Q: What is the target, and where does the design start?

A: The target is a barstar (barnase inhibitor) protein from Actinomadura, and the binder is an antibody Fv. All structures and outcomes here are computed rather than measured.

Target: MTSLPPWLTLTSDPVRAAVDGHACRTRAALFHEAARALGFPDYFGHNWDAFLDCLRDLDRPVLTVARADELLAEEDPRDLAILLEILAERDVPTTLATASERMPGLRTRLAAALPSPER

Starting design: VH: QVQLQESGAELMKPGASVKLSCKTSGYTGKFYIIEWLKQRPGHGLEWVGEILPRFGTTKYNEKFKGRATFTADTSSNMAYMQLSSLTTEDSAIYYCARVAFETKGPGYYWGQGTSVTVSS VL: DIVMTQSPSSLSVSAGEKVTLSCKSSQSLSWGNGKNHFLAWYQQKPGQAPKLLIYGASTRFSGVPDRFTGSGSGTDFTLTISSVQAEDLAVYYCQNLLYSPYTFGAGTKLELK

The predicted pose of the binder on its target:
Amino acid sequence: MTSLPPWLTLTSDPVRAAVDGHACRTRAALFHEAARALGFPDYFGHNWDAFLDCLRDLDRPVLTVARADELLAEEDPRDLAILLEILAERDVPTTLATASERMPGLRTRLAAALPSPER
Amino acid sequence: QVQLQESGAELMKPGASVKLSCKTSGYTGKFYIIEWLKQRPGHGLEWVGEILPRFGTTKYNEKFKGRATFTADTSSNMAYMQLSSLTTEDSAIYYCARVAFETKGPGYYWGQGTSVTVSS
Amino acid sequence: DIVMTQSPSSLSVSAGEKVTLSCKSSQSLSWGNGKNHFLAWYQQKPGQAPKLLIYGASTRFSGVPDRFTGSGSGTDFTLTISSVQAEDLAVYYCQNLLYSPYTFGAGTKLELK
């Protein structure tokens, strides 16, 4: 199992989440929920470029996701890779939470989405 | 309209290296993946690997490990594949394809293909 | 690597017939709560690059005629063409999009009689 980057935490403990992965199964839904939860401005363009820019403008944003195994679950798996790269670039401490029985699936998705350490 | 234009046909000797290019146009987003695919006559399609140009992140098919190298220049919307230590088994059509994440649903766009012929 | 097995390797049918193409993966292409299946179907006409038909096992790509239907789950997937037309002459490929390497099946060649 690849070690997690320092900005990323996985847990099966109950959390007070900003967003629910079940409500963020698509890219469009994630943009809507993240904008609400993180307080993006009304002119947020609902695309990855705008998401990256809005995170840059926030003061020390953090992200906690419940049912995180469902996050972007209806999208190409590489959409999750883009999200993780953005969170890493903006140094956003991120907690991904899900039930113990769903944690192996979440870890598999993250292993596929996180950058290869060799490059 | 998103369009991918690949470089022209290549005639190569065994042991040489080739660098193929893929230019994308007709879009403004920065979050996309360029996939490289190989198709030999009589064989199906083979995924060589991919690059996420915004971050420089790459993944390679193990069959091409150490021989294939992907690079990109986001300012010119160019992506490149270098394939070294060529053999006749590398004779194929090589495609670049763009997977876009800036619109509803996946955007999948393919180049026209670049023929590479390796002969002694 | 996930092995993708397509059958039949070739098929000859009359215009207007319904055809069903099979694609089987060596591992499940489902994840999450089992509703997500990362399998794509492509059409490749002679002398052309492949074109995406179906993604997510069952979702038609923009502009694809509704005679093309993808279905299946887990390891067993099908592409159905409800009424084959002359322009459907092509090789059809399935692709695993869940885990790299993103492998393709060997293809099914569709011919009209």
């Amino acid at each position: 199992m690849t070690s997690l980057p320092p900005w990323l935490t996985l847990t099966s403990d109950p959390v007070r989440a900003a967003v629910d992965g079940h409500a963020c199964r698509t890219r469009a839904a994630l943009f809507h929920e993240a904008a609400r939860a993180l307080g993006f401005p009304d002119y947020f363009g609902h695309n990855w470029d705008a998401f990256l820019d809005c995170l840059r403008d926030l003061d020390r944003p953090v992200l906690t996701v419940a049912r995180a195994d469902e996050l972007l679950a209806e999208e190409d798996p590489r959409d999750l890779a883009i999200l993780l790269e953005i969170l890493a670039e903006r140094d956003v401490p991120t907690t991904l939470a899900t039930a113990s029985e769903r944690m192996p699936g979440l870890r598999t998705r993250l292993a596929a989405a996180l950058p290869s350490p060799e490059r | 309209q998103v369009q991918l234009q690949e470089s022209g046909a290549e005639l190569m000797k065994p042991g040489a290296s080739v660098k193929l290019s893929c230019k994308t146009s007709g879009y403004t987003g920065k979050f996309y993946i360029i996939e490289w695919l190989k198709q030999r006559p009589g064989h199906g399609l083979e995924w060589v690997g991919e690059i996420l140009p915004r971050f420089g992140t790459t993944k390679y098919n193990e069959k091409f490990k150490g021989r294939a190298t992907f690079t990109a220049d986001t300012s010119s919307n160019m992506a490149y594949m270098q394939l070294s230590s060529l053999t006749t088994e590398d004779s194929a059509i090589y495609y670049c394809a763009r997977v876009a994440f800036e619109t509803k649903g996946p955007g999948y766009y393919w180049g026209q293909g670049t023929s590479v012929t390796v002969s002694s | 690597d996930i092995v993708m097995t397509q059958s039949p390797s070739s098929l000859s049918v009359s215009a207007g017939e319904k055809v069903t193409l099979s694609c089987k993966s060596s591992q499940s292409l489902s994840w999450g709560n089992g509703k997500n299946h990362f399998l794509a179907w492509y059409q490749q006409k002679p002398g052309q690059a492949p074109k995406l038909l179906i993604y997510g096992a069952s979702t038609r790509f923009s502009g694809v005629p509704d005679r093309f239907t993808g279905s299946g789950s887990g390891t067993d997937f099908t592409l159905t063409i409800s009424s084959v037309q002359a322009e459907d002459l092509a090789v059809y490929y399935c692709q695993n999009l869940l885990y790299s390497p993103y492998t393709f099946g060997a293809g099914t060649k569709l011919e009209l009689k």

Q: How does the antibody sit?

A: Numbering is sequential along each chain, and residues without VH or VL are the target's. VH F31 lies against W48, D49, L52, I82 and I86, while VH F101 covers D76, R78, D79 and I82. VH E35 and VH E50 form salt bridges with R78, as VH R54 does with E89. VL touches A73, P77, T108 and R109.

Q: Does VH F55→H hold the target more firmly?

A: No, less firmly, by prediction. The phenylalanine in CDR-H2 rests on E85, I86 and E89. Histidine, smaller and more polar, may cover this helix less well, but the variant has no reliable pose to confirm that.

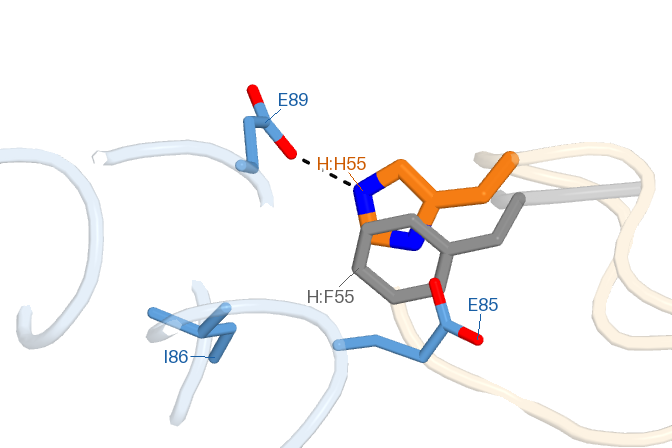
VH F55→H near E85, I86 and E89, with the old side chain gray, the new one orange and target residues blue. These views use one predicted model apiece and draw its polar contacts as dashes; the description keeps to bonds found in a majority of the models.

Q: Would VH K104→P hurt binding?

A: No, it is predicted to help greatly, and becomes the baseline. The lysine only grazes R27, and proline makes no lasting contact. Proline may stiffen CDR-H3 while removing a positive charge near an arginine. Elsewhere, VL W31 gains contact with P77, and VL F38 with E74.

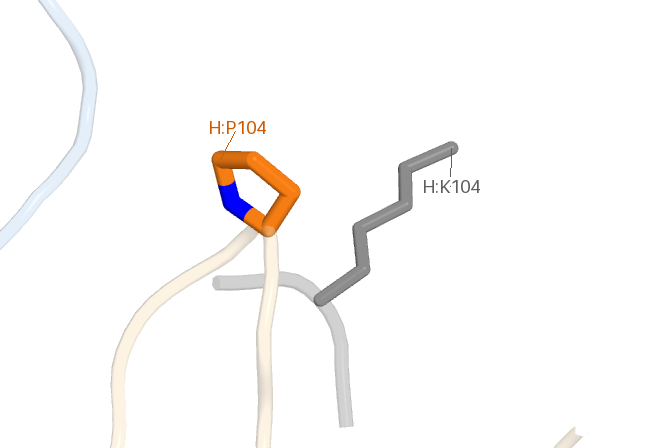
VH K104→P, with the old binder laid onto the new pose and no target residue close enough to draw.

Q: How would you classify VH G29→P and T57→A with VL L97→N?

A: Affinity-reducing, as modelled. All three positions touch the target lightly at most, before and after. VH F101 loses its backbone hydrogen bond to R27, but the contacts single out no culprit.

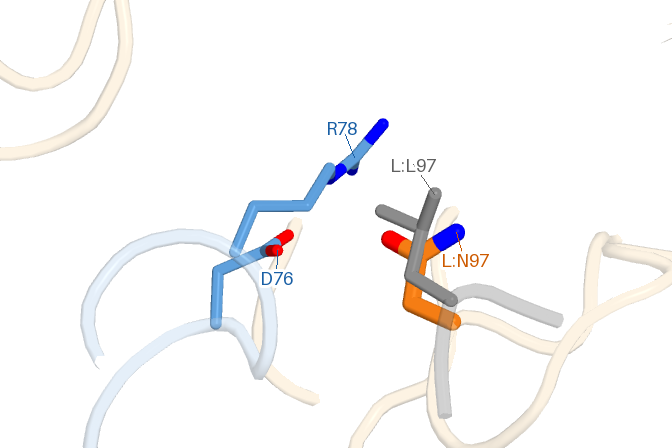
VL L97→N near D76 and R78.

Q: Should I worry about VL W31→A?

A: No, it should enhance binding, and this candidate becomes the baseline. The CDR-L1 tryptophan touches A73, P77 and R109, whereas alanine keeps only R109. Removing bulk may let the antibody settle differently: VH K30 gains a salt bridge with D49, and VH K59 gains hydrogen bonds to the A111 and L114 backbone.

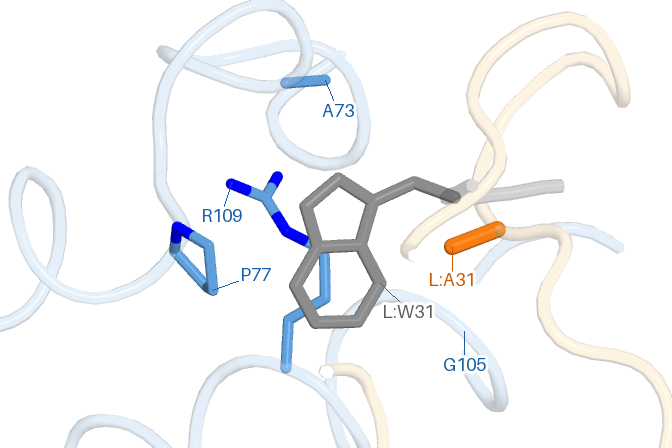
VL W31→A beside A73, P77, G105 and R109.

Q: VH P106→I would impair recognition. True?

A: True, and severely, in the prediction. Proline has no stable contact, while isoleucine reaches D76. VH G105 gains a backbone hydrogen bond to R27, and VH K59 loses its bond to A111. These shifts hardly explain so large a drop.

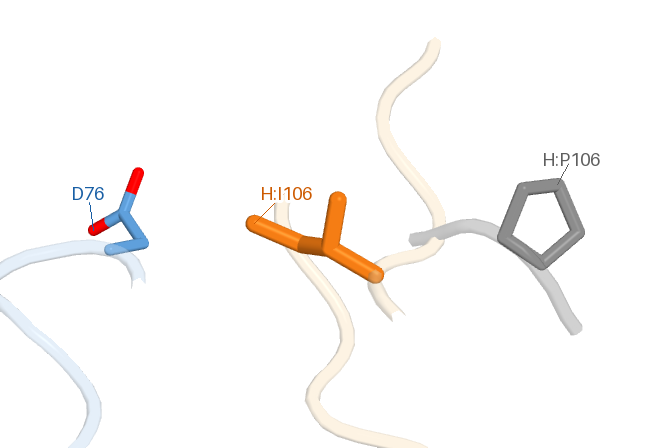
VH P106→I beside D76.

Q: Do VH K30→R and L52→F with VL A31→W and N33→D bind more firmly than the baseline?

A: No, the predicted hold is far weaker. VH R30 keeps the D49 salt bridge, and VH F52 presses on I82. VL D33 trades a hydrogen bond with E70 for a salt bridge with R25, but puts like charges together near E70. The returning tryptophan regains A73 and P77 yet undoes an earlier gain, making it one plausible contributor.

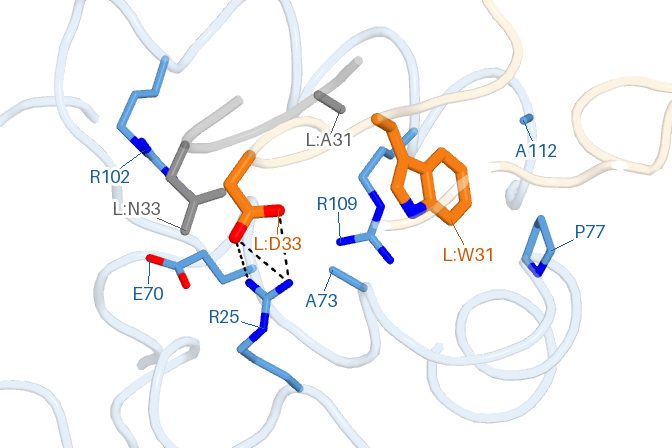
VL A31→W and N33→D, with nearby residues including R25, E70, A73, P77 and R109.

Q: Would VH K59→Y, F101→Y and T103→I hurt?

A: Yes, they are predicted to hurt badly, and no dependable pose emerges. In the baseline, VH K59 bonds to the A111 and L114 backbone, VH F101 covers the patch around R78, and VH T103 has no regular contact. Losing the lysine's bonds may matter, though it is not isolated.

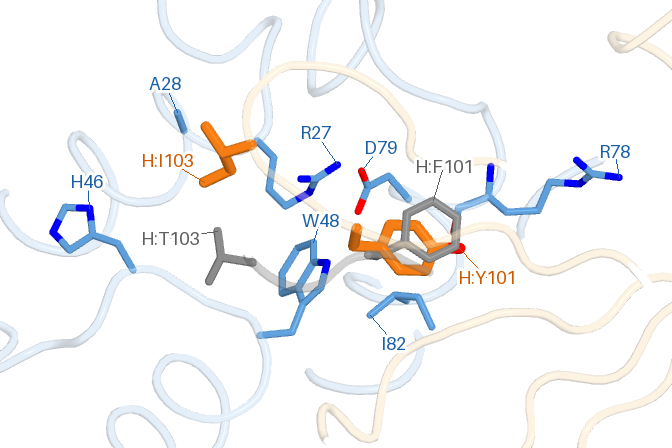
VH F101→Y and T103→I, with nearby residues including R27, W48, R78, D79 and I82.

Q: How would you classify VH F31→R?

A: Strongly affinity-reducing, by prediction. Arginine in this CDR-H1 position keeps W48 and forms a salt bridge with D49, but gives up I82 and I86, while VH K30 loses its own bridge to D49. A charge seems a poor substitute for a ring on this hydrophobic patch.

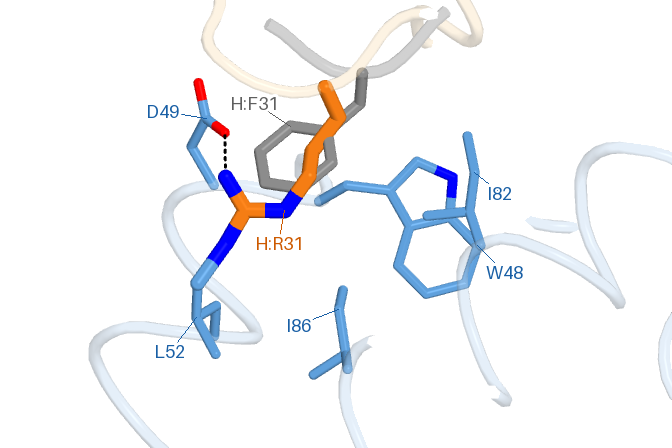
VH F31→R among W48, D49, L52, I82 and I86.

Q: Might VH K30→R and A100→D with VL H37→N and F38→Y wreck binding?

A: No, predicted binding improves, and all four enter the baseline. VH R30 retains the D49 bridge, while VH 100 and VL 37 stay off the target. VL Y38 keeps the packing on P77 and R109 and adds hydrogen bonds to R109 and the A73 backbone. Its hydroxyl suits that polar edge, though the credit belongs to the group.

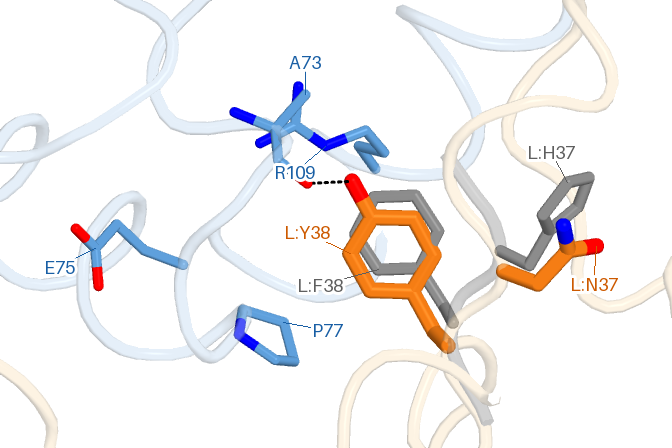
VL F38→Y and H37→N near A73, E75, P77 and R109.

Q: VH P106→I with VL L98→F and S100→P would impair recognition. True?

A: Not true; modelled recognition improves, giving a new baseline. In CDR-L3, VL F98 keeps the leucine's contact with T108, VL P100 reaches A112 where serine had no steady contact, and VL Y99 spreads onto A111 and A112. VH I106 brushes R27 and D76, and the VH G105 bond to R27 appears again. Isoleucine was costly alone, so either its context matters or its companions outweigh it.

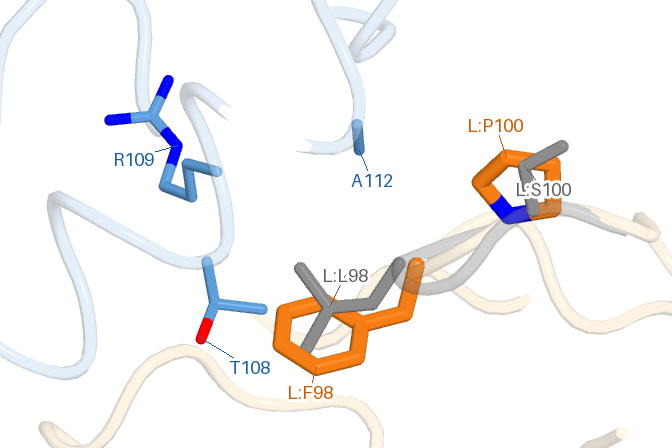
VL L98→F and S100→P near T108, R109 and A112.

Q: Does VL Y99→L give a firmer hold?

A: No, the computed hold is about equal, so the baseline stays. Leucine keeps T108 but loses A111 and A112, suggesting that the tyrosine's extra reach adds little.

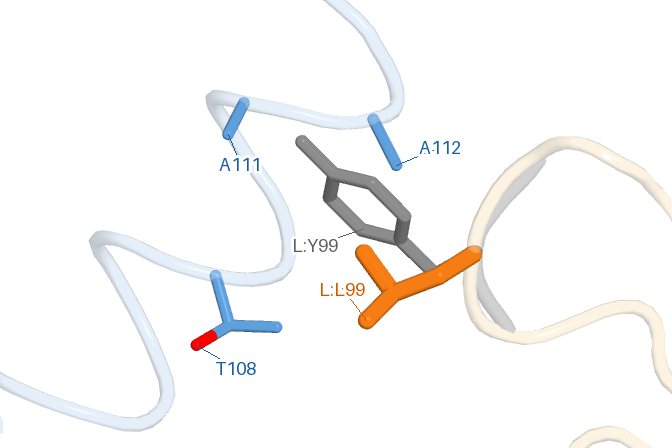
VL Y99→L beside T108, A111 and A112.

Q: Would VH F55→Y and G105→E with VL Y38→F and Y99→Q hurt?

A: No real effect is predicted, and none is kept. VH Y55 adds a hydrogen bond to E89, while VH E105 loses the bond to R27. VL F38 gives up both hydroxyl bonds, and VL Q99 retains only T108. Gains and losses may cancel.

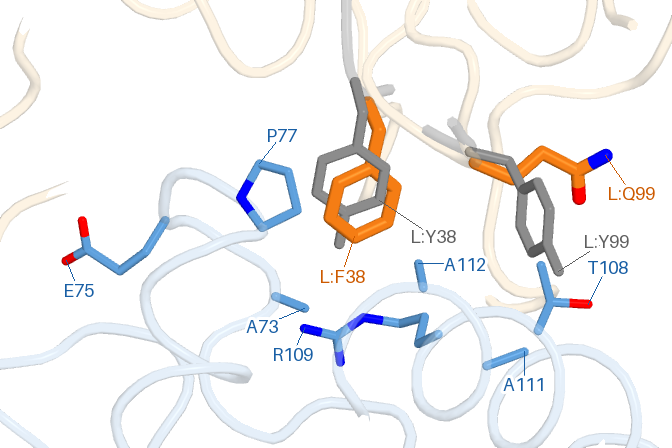
VL Y38→F and Y99→Q, with nearby residues including A73, P77, T108, R109 and A112.

Q: How would you classify VH F101→Y alone?

A: Neutral, as modelled, so phenylalanine stays. Tyrosine still covers D76, R78, D79 and I82, losing R27 but hydrogen bonding to D76. This hints that the earlier drop involving it came from VH K59→Y or T103→I, although the baseline has since changed.

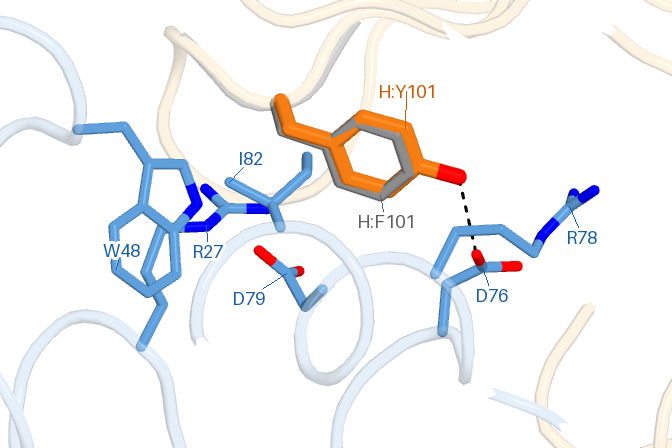
VH F101→Y among R27, W48, D76, R78, D79 and I82.

Q: Should I worry about VH E35→Y, F55→I, K59→Q and G105→M?

A: Yes, binding is predicted to worsen sharply. VH I55 keeps E85 and adds I86, but VH Y35 loses the R78 salt bridge, VH Q59 the bonds to the A112 and L114 backbone, and VH M105 the bond to R27. Those polar losses probably matter, though their shares are unknown.

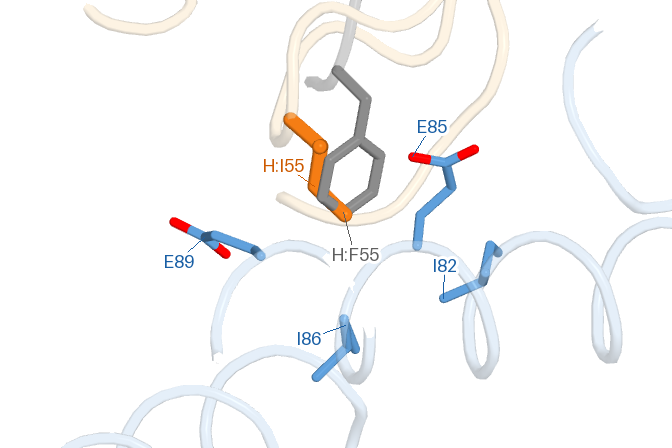
VH F55→I beside I82, E85, I86 and E89.

Q: Which design comes out best?

A: The one carrying VH K30→R, A100→D, K104→P and P106→I with VL W31→A, H37→N, F38→Y, L98→F and S100→P. Its interface is confidently modelled, and its predicted binding is far better than at the start.

Final design: VH: QVQLQESGAELMKPGASVKLSCKTSGYTGRFYIIEWLKQRPGHGLEWVGEILPRFGTTKYNEKFKGRATFTADTSSNMAYMQLSSLTTEDSAIYYCARVDFETPGIGYYWGQGTSVTVSS VL: DIVMTQSPSSLSVSAGEKVTLSCKSSQSLSAGNGKNNYLAWYQQKPGQAPKLLIYGASTRFSGVPDRFTGSGSGTDFTLTISSVQAEDLAVYYCQNLFYPPYTFGAGTKLELK

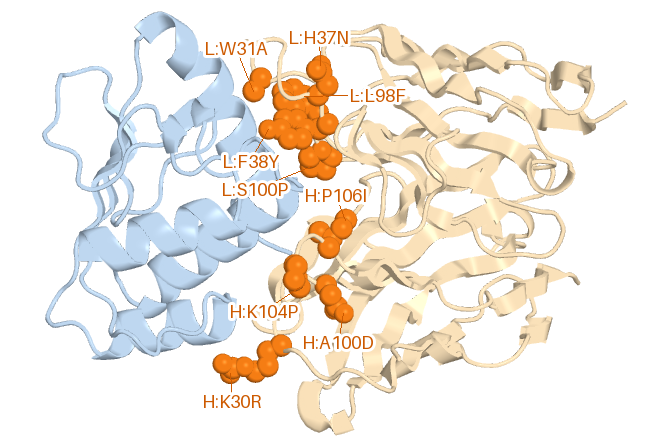
The whole final complex, with the target pale blue, the binder pale orange and side chains that differ from the start as orange spheres.

Q: What does this target want from a binder?

A: The predictions favor phenylalanine at VH 31 against W48, I82 and I86, and phenylalanine or tyrosine at VH 101 over R78 and I82. Single changes also support proline at VH 104 and a small residue at VL 31.

Less directly, they favor keeping VH E35 and VH E50 around R78, positive charges at VH 30 and VH 54 facing D49 and E89, and VH K59 reaching the backbone near L114. VL Y38, F98 and P100 gain support only in combination, while VL 99 tolerates leucine.

They argue against arginine at VH 31, histidine at VH 55, tryptophan at VL 31, and introducing isoleucine at VH 106 on its own.